Target, a C_GCAxxG_C_C family protein from a Spirochaetales bacterium: MTDTYIQRVHALRAKKYNCAQAVACTFSEEAGLEEELLFQIMEGFGGGMGGHEATCGALSGAVAIISMLTSKGRIEANTKALTYERVSSLAKGFKEKARSLVCREILGEDDGKILLGCEDCIDEAVILVSEFLAGLKK

Starting nanobody, numbered sequentially along its chain: EVQLVESGGGLVQAGGSLRLSCVASGIIHEDDSLAWYRQPPGNERDWVATISKLRIFYADSVKGRFTVSRDNAKNTLYLQMNSLEPEDTATYYCWDYDREIWGQGTLVTVSS

Co-folded model of the target and the binder:
């Protein structure tokens, strides 16, 4: 299953989907969302929200998918705490590889020291979501 | 402007081997991610292999037969293709994920 998702994300990147779009759209079927809708929603999260100043777009794409698979879409379902727990765990796993969550820090724009390449961030985000999906058995 | 140029394609019999090269006109860093794709005649471009700092991935159809590697000192990406089959016939392209550029392609023809 991870190999399938890796093939999907690489195909999307070759079509020039940004990091957030590529990660999220890889899982559009699993999340029950139209790819075009995810493409539109995630476009603004690419490039660390456009200026490298904020969260890595690959991580943002993964968070969107975890949220869709966890949230029930209404306040009375009370899924916020579970969503935060799952997203926090995802972010921790990502940080173990990328050493930061912030786009420009990962890319080394402040000090010239690249922590992890963008495609590696994308692949790690996809792997983490794949592992999450595998772990959803009860 | 960085450009990618593939070479090493040609005609080979089934069971044979070829080594493709993709030379970048600019510097390839170890943190860059590069890939090989192929386009069989009359078909869409298919992913073959990706090499990045952390990981190397292969399409199922080429695992065990193809090896991607790179020589950053020469700004060159390689694809070693062994045990070639007629279905490997395609134009092979290199792709730079970071710069979002394609090479111009090199044709590989595998005869039965």

All structures and binding effects described here were predicted by computation, not measured.

## Mutant 1: position 97

Changing Y to W at position 97, in CDR3, was predicted to diminish binding. Y97 had rested against target H10, R13 and E119, with a backbone hydrogen bond to R13. The mutant could not be placed reliably, perhaps because the indole was too bulky. The starting design remained the template.

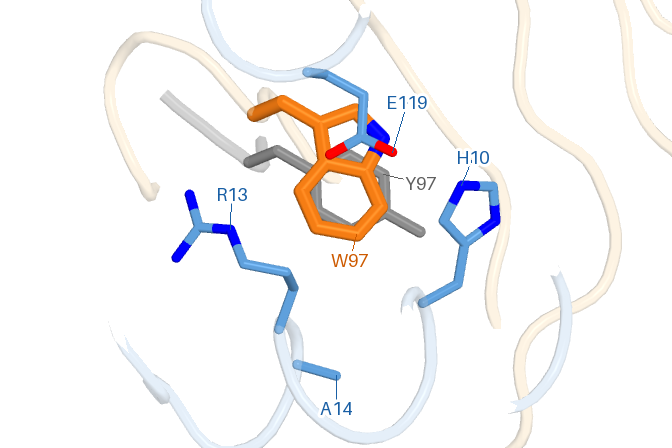
Y (gray) to W (orange) at binder position 97, with target H10, R13, A14 and E119 in blue. Throughout, dashed lines are the polar contacts of just the one model drawn; the description keeps to bonds found in a majority of the models.

## Mutant 2: position 33

S to A at position 33, in CDR1, was predicted to boost binding. Both residues lay against target E119, so the contacts did not explain the gain, although burying a hydroxyl may have been costly. This mutant became the template.

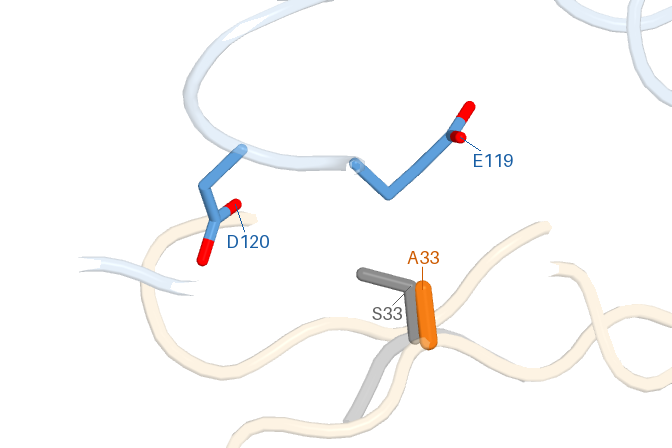
S to A at position 33, with target E119 and D120.

## Mutant 3: positions 31 and 98

Together, D to Y at position 31 (CDR1) and D to H at position 98 (CDR3) were predicted to boost binding. D31 had contacted target I114, whereas Y31 also reached L116 and G117, plausibly a better match for this nonpolar loop. H98 lost a marginal contact with target C118. Neither change was tested alone, and both entered the template.

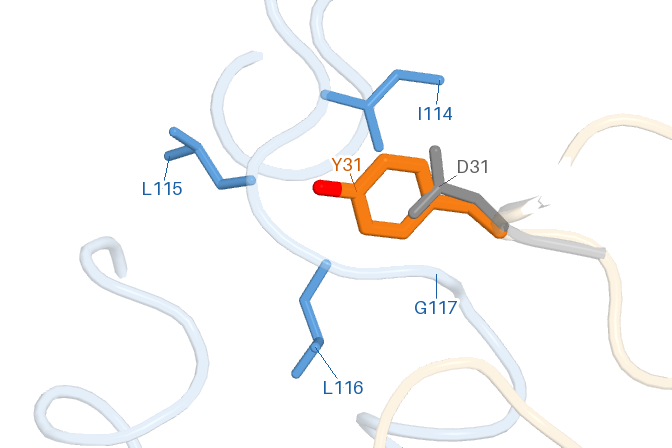
D to Y at position 31, with target I114, L115, L116 and G117.

## Mutant 4: position 52

Predicted binding was essentially unchanged by S to G at position 52, in CDR2. The serine's hydrogen bond to target D120 gave way to a glancing contact, while binder R55 gained packing against target E124, possibly in compensation. The template kept S52.

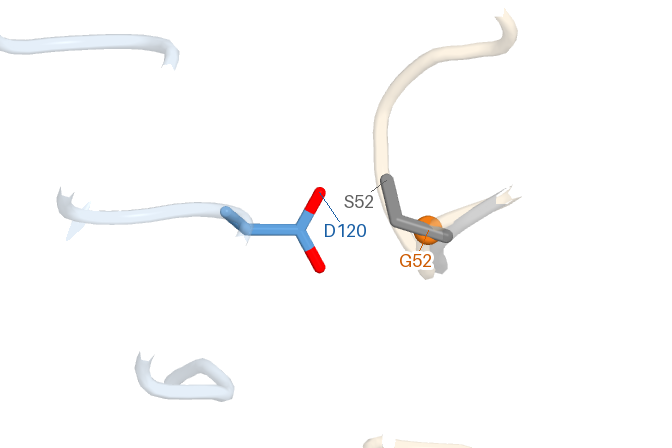
S to G at position 52, with target D120.

## Mutant 5: positions 31, 54 and 97

Combining Y to F at position 31, L to T at position 54 (CDR2) and Y to W at position 97 was predicted to diminish binding sharply. L54 had lain against target L116, D120 and E124. No dependable complex emerged to show what replaced these contacts. W97, already unfavorable alone, probably contributed, and the changes were dropped.

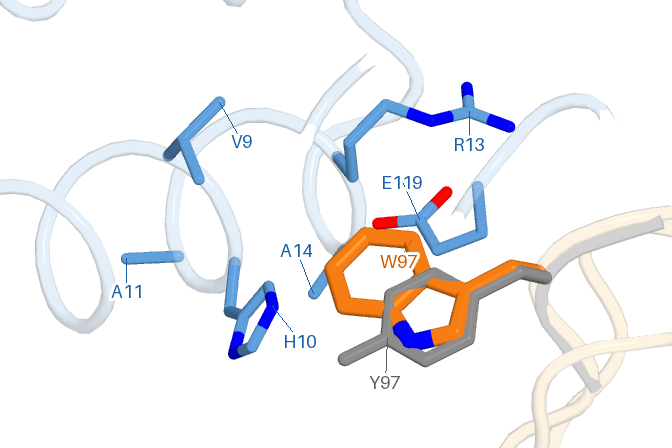
Y to W at position 97, overlaid on the template's pose, with target residues including H10, R13 and E119.

## Mutant 6: position 33

A to Y at position 33 was predicted to diminish binding greatly. Alanine had fitted against target E119, but with tyrosine the nanobody's placement became uncertain, suggesting too little room for a ring. A33 was retained.

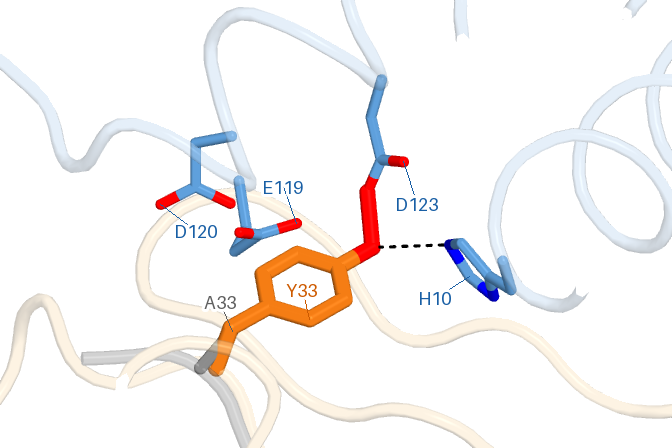
A to Y at position 33, with target H10, E119, D120 and D123.

## Mutant 7: positions 31, 50 and 57

Y to S at position 31, with the CDR2 changes T to N at position 50 and F to L at position 57, was predicted to diminish binding. S31 reached only I114 of the target loop, and N50 lost the threonine's hydrogen bond to target H10. L57 kept target I6 but gave up H10 and D123.

Binder W47 also lost its hydrogen bond to target H10. A new salt bridge from binder R55 to target D120 apparently could not offset these losses, and the template stood.

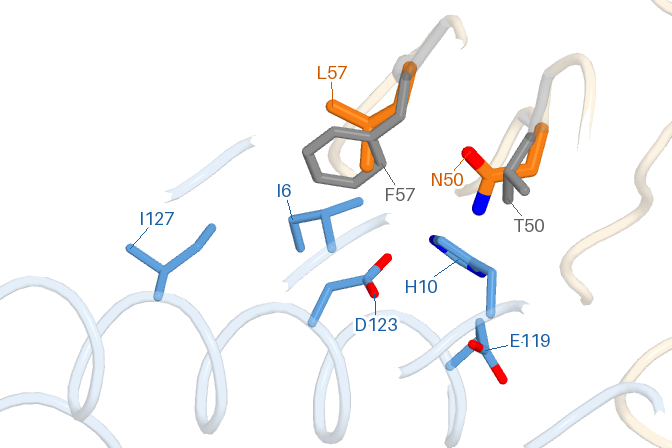
F to L at position 57 and T to N at position 50, with target residues including I6, H10 and D123.

## Mutant 8: positions 50 and 97

Pairing T to Y at position 50 with Y to V at position 97 was predicted to diminish binding severely. Y50 touched target H10 without hydrogen bonding, and V97 kept target E119 but lost R13. The binder's framework residues Y37 and W47 also lost their hydrogen bonds to target H10, suggesting a shifted fit along that helix. Neither change was kept.

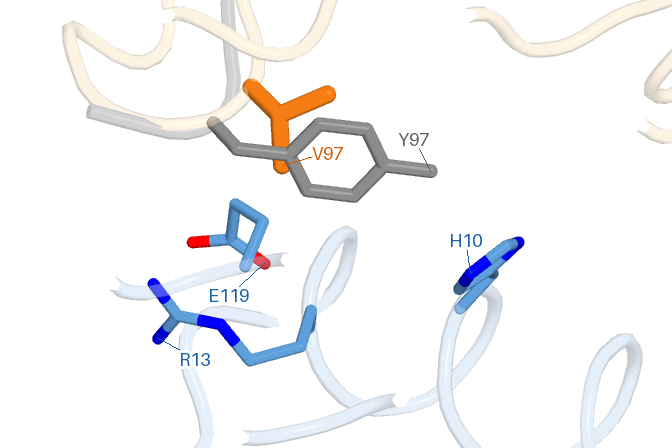
Y to V at position 97, with target H10, R13 and E119.

## Mutant 9: positions 29, 31 and 97

H to S at position 29 (CDR1), Y to H at position 31 and Y to F at position 97 were jointly predicted to boost binding greatly. S29 only grazed target I114, and H31 kept I114 but lost L116 and G117. F97 preserved the contacts with target R13 and E119, including the backbone hydrogen bond, and added packing against H10, which Y97 lacked in the template.

Shedding the hydroxyl may have let the ring settle better, although that change was not isolated. All three were carried into the template.

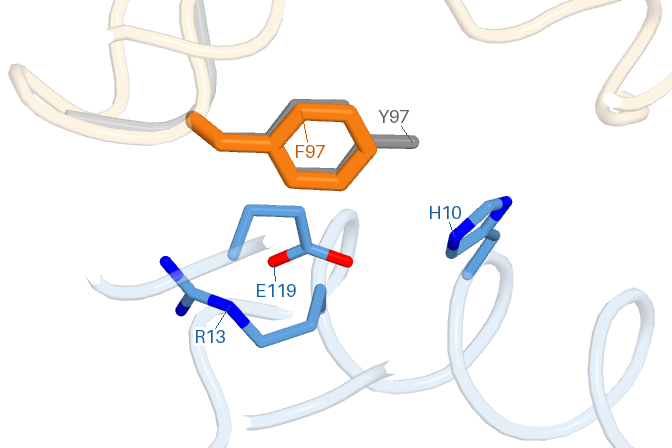
Y to F at position 97, with target H10, R13 and E119.

## Mutant 10: position 52

Changing S to H at position 52 was predicted to diminish binding steeply. S52 had hydrogen bonded to target D120, and the mutant gave no trustworthy binding geometry. Because glycine had been tolerated, crowding seemed a likelier cause than loss of that bond. Serine stayed.

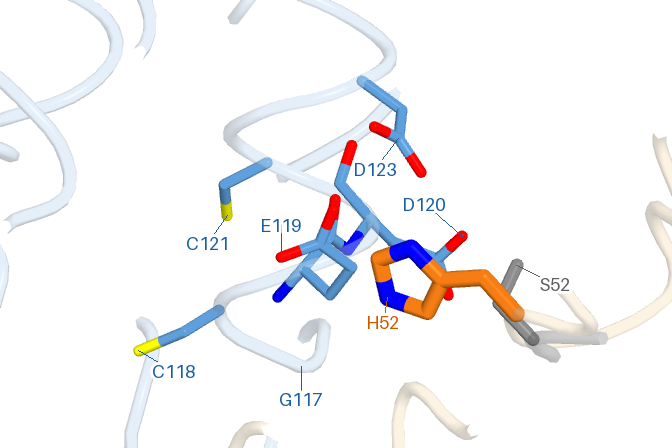
S to H at position 52, overlaid on the template's pose, with target residues including E119, D120 and D123.

## Mutant 11: positions 33, 54 and 97

A to V at position 33, L to M at position 54 and F to L at position 97 were predicted to diminish binding strongly. A33 and F97 had both met target E119, and L54 the adjacent D120. The modelled complex was too uncertain to reveal which change was responsible, and none was adopted.

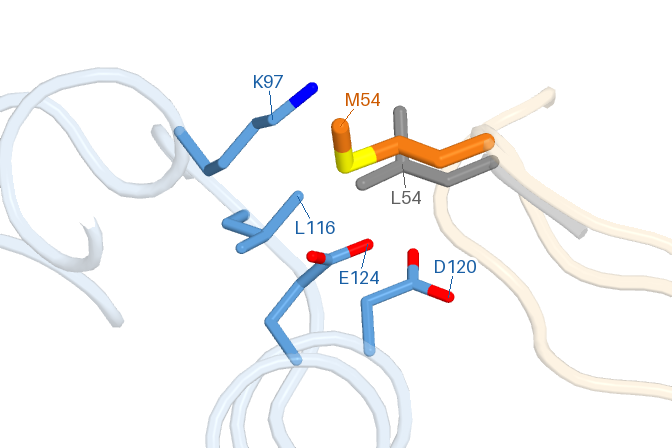
L to M at position 54, with target K97, L116, D120 and E124.

## Mutant 12: positions 57, 97 and 100

With F to Y at position 57, F to L at position 97 and E to R at position 100 (CDR3), binding was predicted to diminish sharply. Y57 added a hydrogen bond to target D123, but L97 lost its hold on target R13. R100 bonded to the backbone of R13, yet replaced a salt bridge with neighboring positive charges.

Binder Y37 also lost target H10 and A14. These losses seemingly outweighed the gains, including new hydrogen bonds from binder H98, and the template was unchanged.

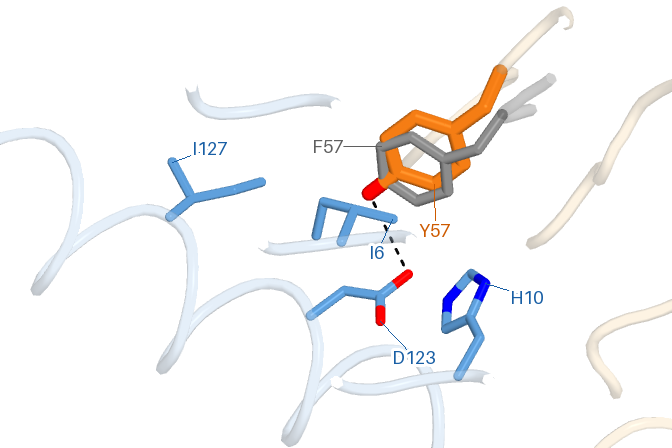
F to Y at position 57, with target I6, H10, D123 and I127.

## Mutant 13: positions 55, 95 and 100

R to N at position 55 (CDR2), W to L at position 95 (CDR3) and E to K at position 100 were predicted to diminish binding greatly. N55 traded a salt bridge with target E124 for hydrogen bonds to D120 and E124. L95 lost the tryptophan's contacts with target A14 and K16, while K100 probably repelled target R13. The mutant was set aside.

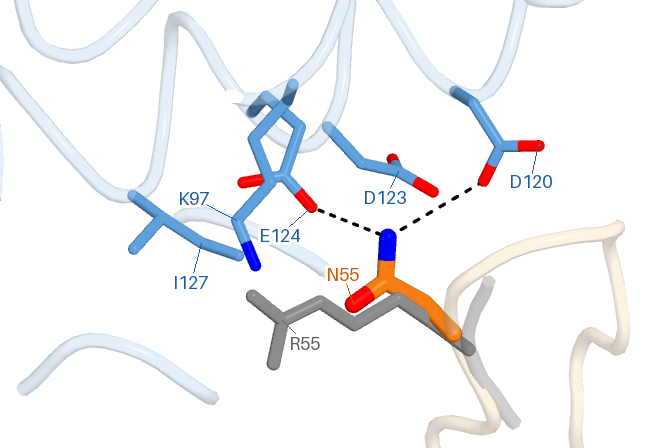
R to N at position 55, with target residues including K97, D120 and E124.

## Mutant 14: position 97

On its own, F to I at position 97 was predicted to diminish binding severely. No reliable arrangement was found, possibly because a branched side chain could not replace the flat ring against target H10, R13 and E119. The template kept F97.

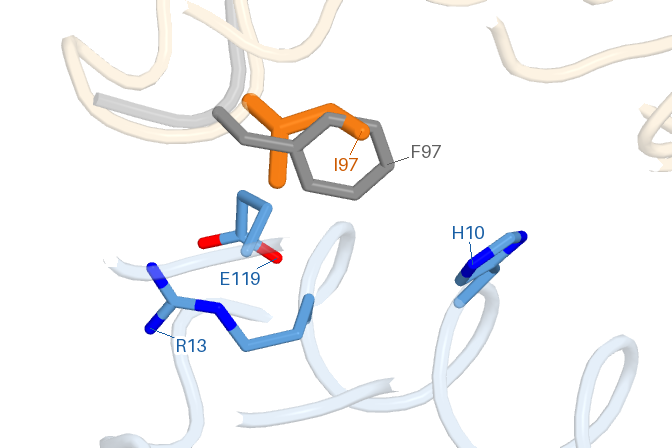
F to I at position 97, with target H10, R13 and E119.

## Mutant 15: positions 54, 97 and 100

L to D at position 54, F to R at position 97 and E to W at position 100 were predicted to diminish binding strongly and were not kept. The new contacts could not be established. In the template's geometry, D54 would have faced the acidic target residues D120 and E124, and R97 the basic target R13, whose salt bridge with binder E100 would have been lost.

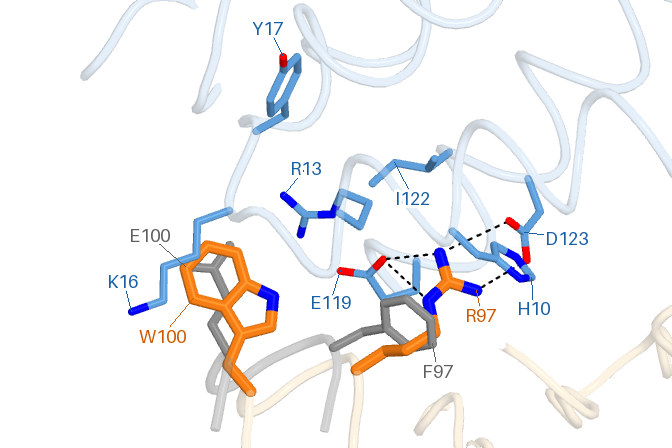
F to R at position 97 and E to W at position 100, with target residues including H10, R13, K16 and E119.

## What the predictions favored

Mutant 9 was the best design, with far stronger predicted binding than the start. It carried S29, H31, A33, F97 and H98.

Final sequence: EVQLVESGGGLVQAGGSLRLSCVASGIISEHDALAWYRQPPGNERDWVATISKLRIFYADSVKGRFTVSRDNAKNTLYLQMNSLEPEDTATYYCWDFHREIWGQGTLVTVSS

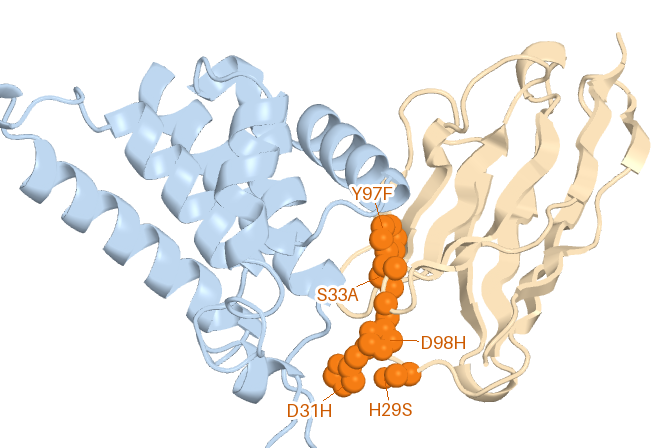
The final complex, with the target pale blue, the binder pale orange and side chains that differ from the start as orange spheres.

The predictions favored a six-membered aromatic ring at binder position 97, against target H10, R13 and E119, with phenylalanine in the best design. Binder Y37, W47, T50 and F57 surrounded target H10 with rings and hydrogen bonds, W95 covered target A14 and K16, and L54 supplied nonpolar contact with target L116. Complementary charges paired binder E100 with target R13 and binder R55 with target E124, although neither position was varied alone. Small residues suited the approach to target E119 and D120: alanine at binder position 33, and serine or glycine at 52.

The predictions disfavored bulk at positions 33 and 52, and tryptophan or an aliphatic residue at 97. Combined changes also argued, less directly, against a positive charge at 100 and against disturbing the hydrogen bonds to target H10.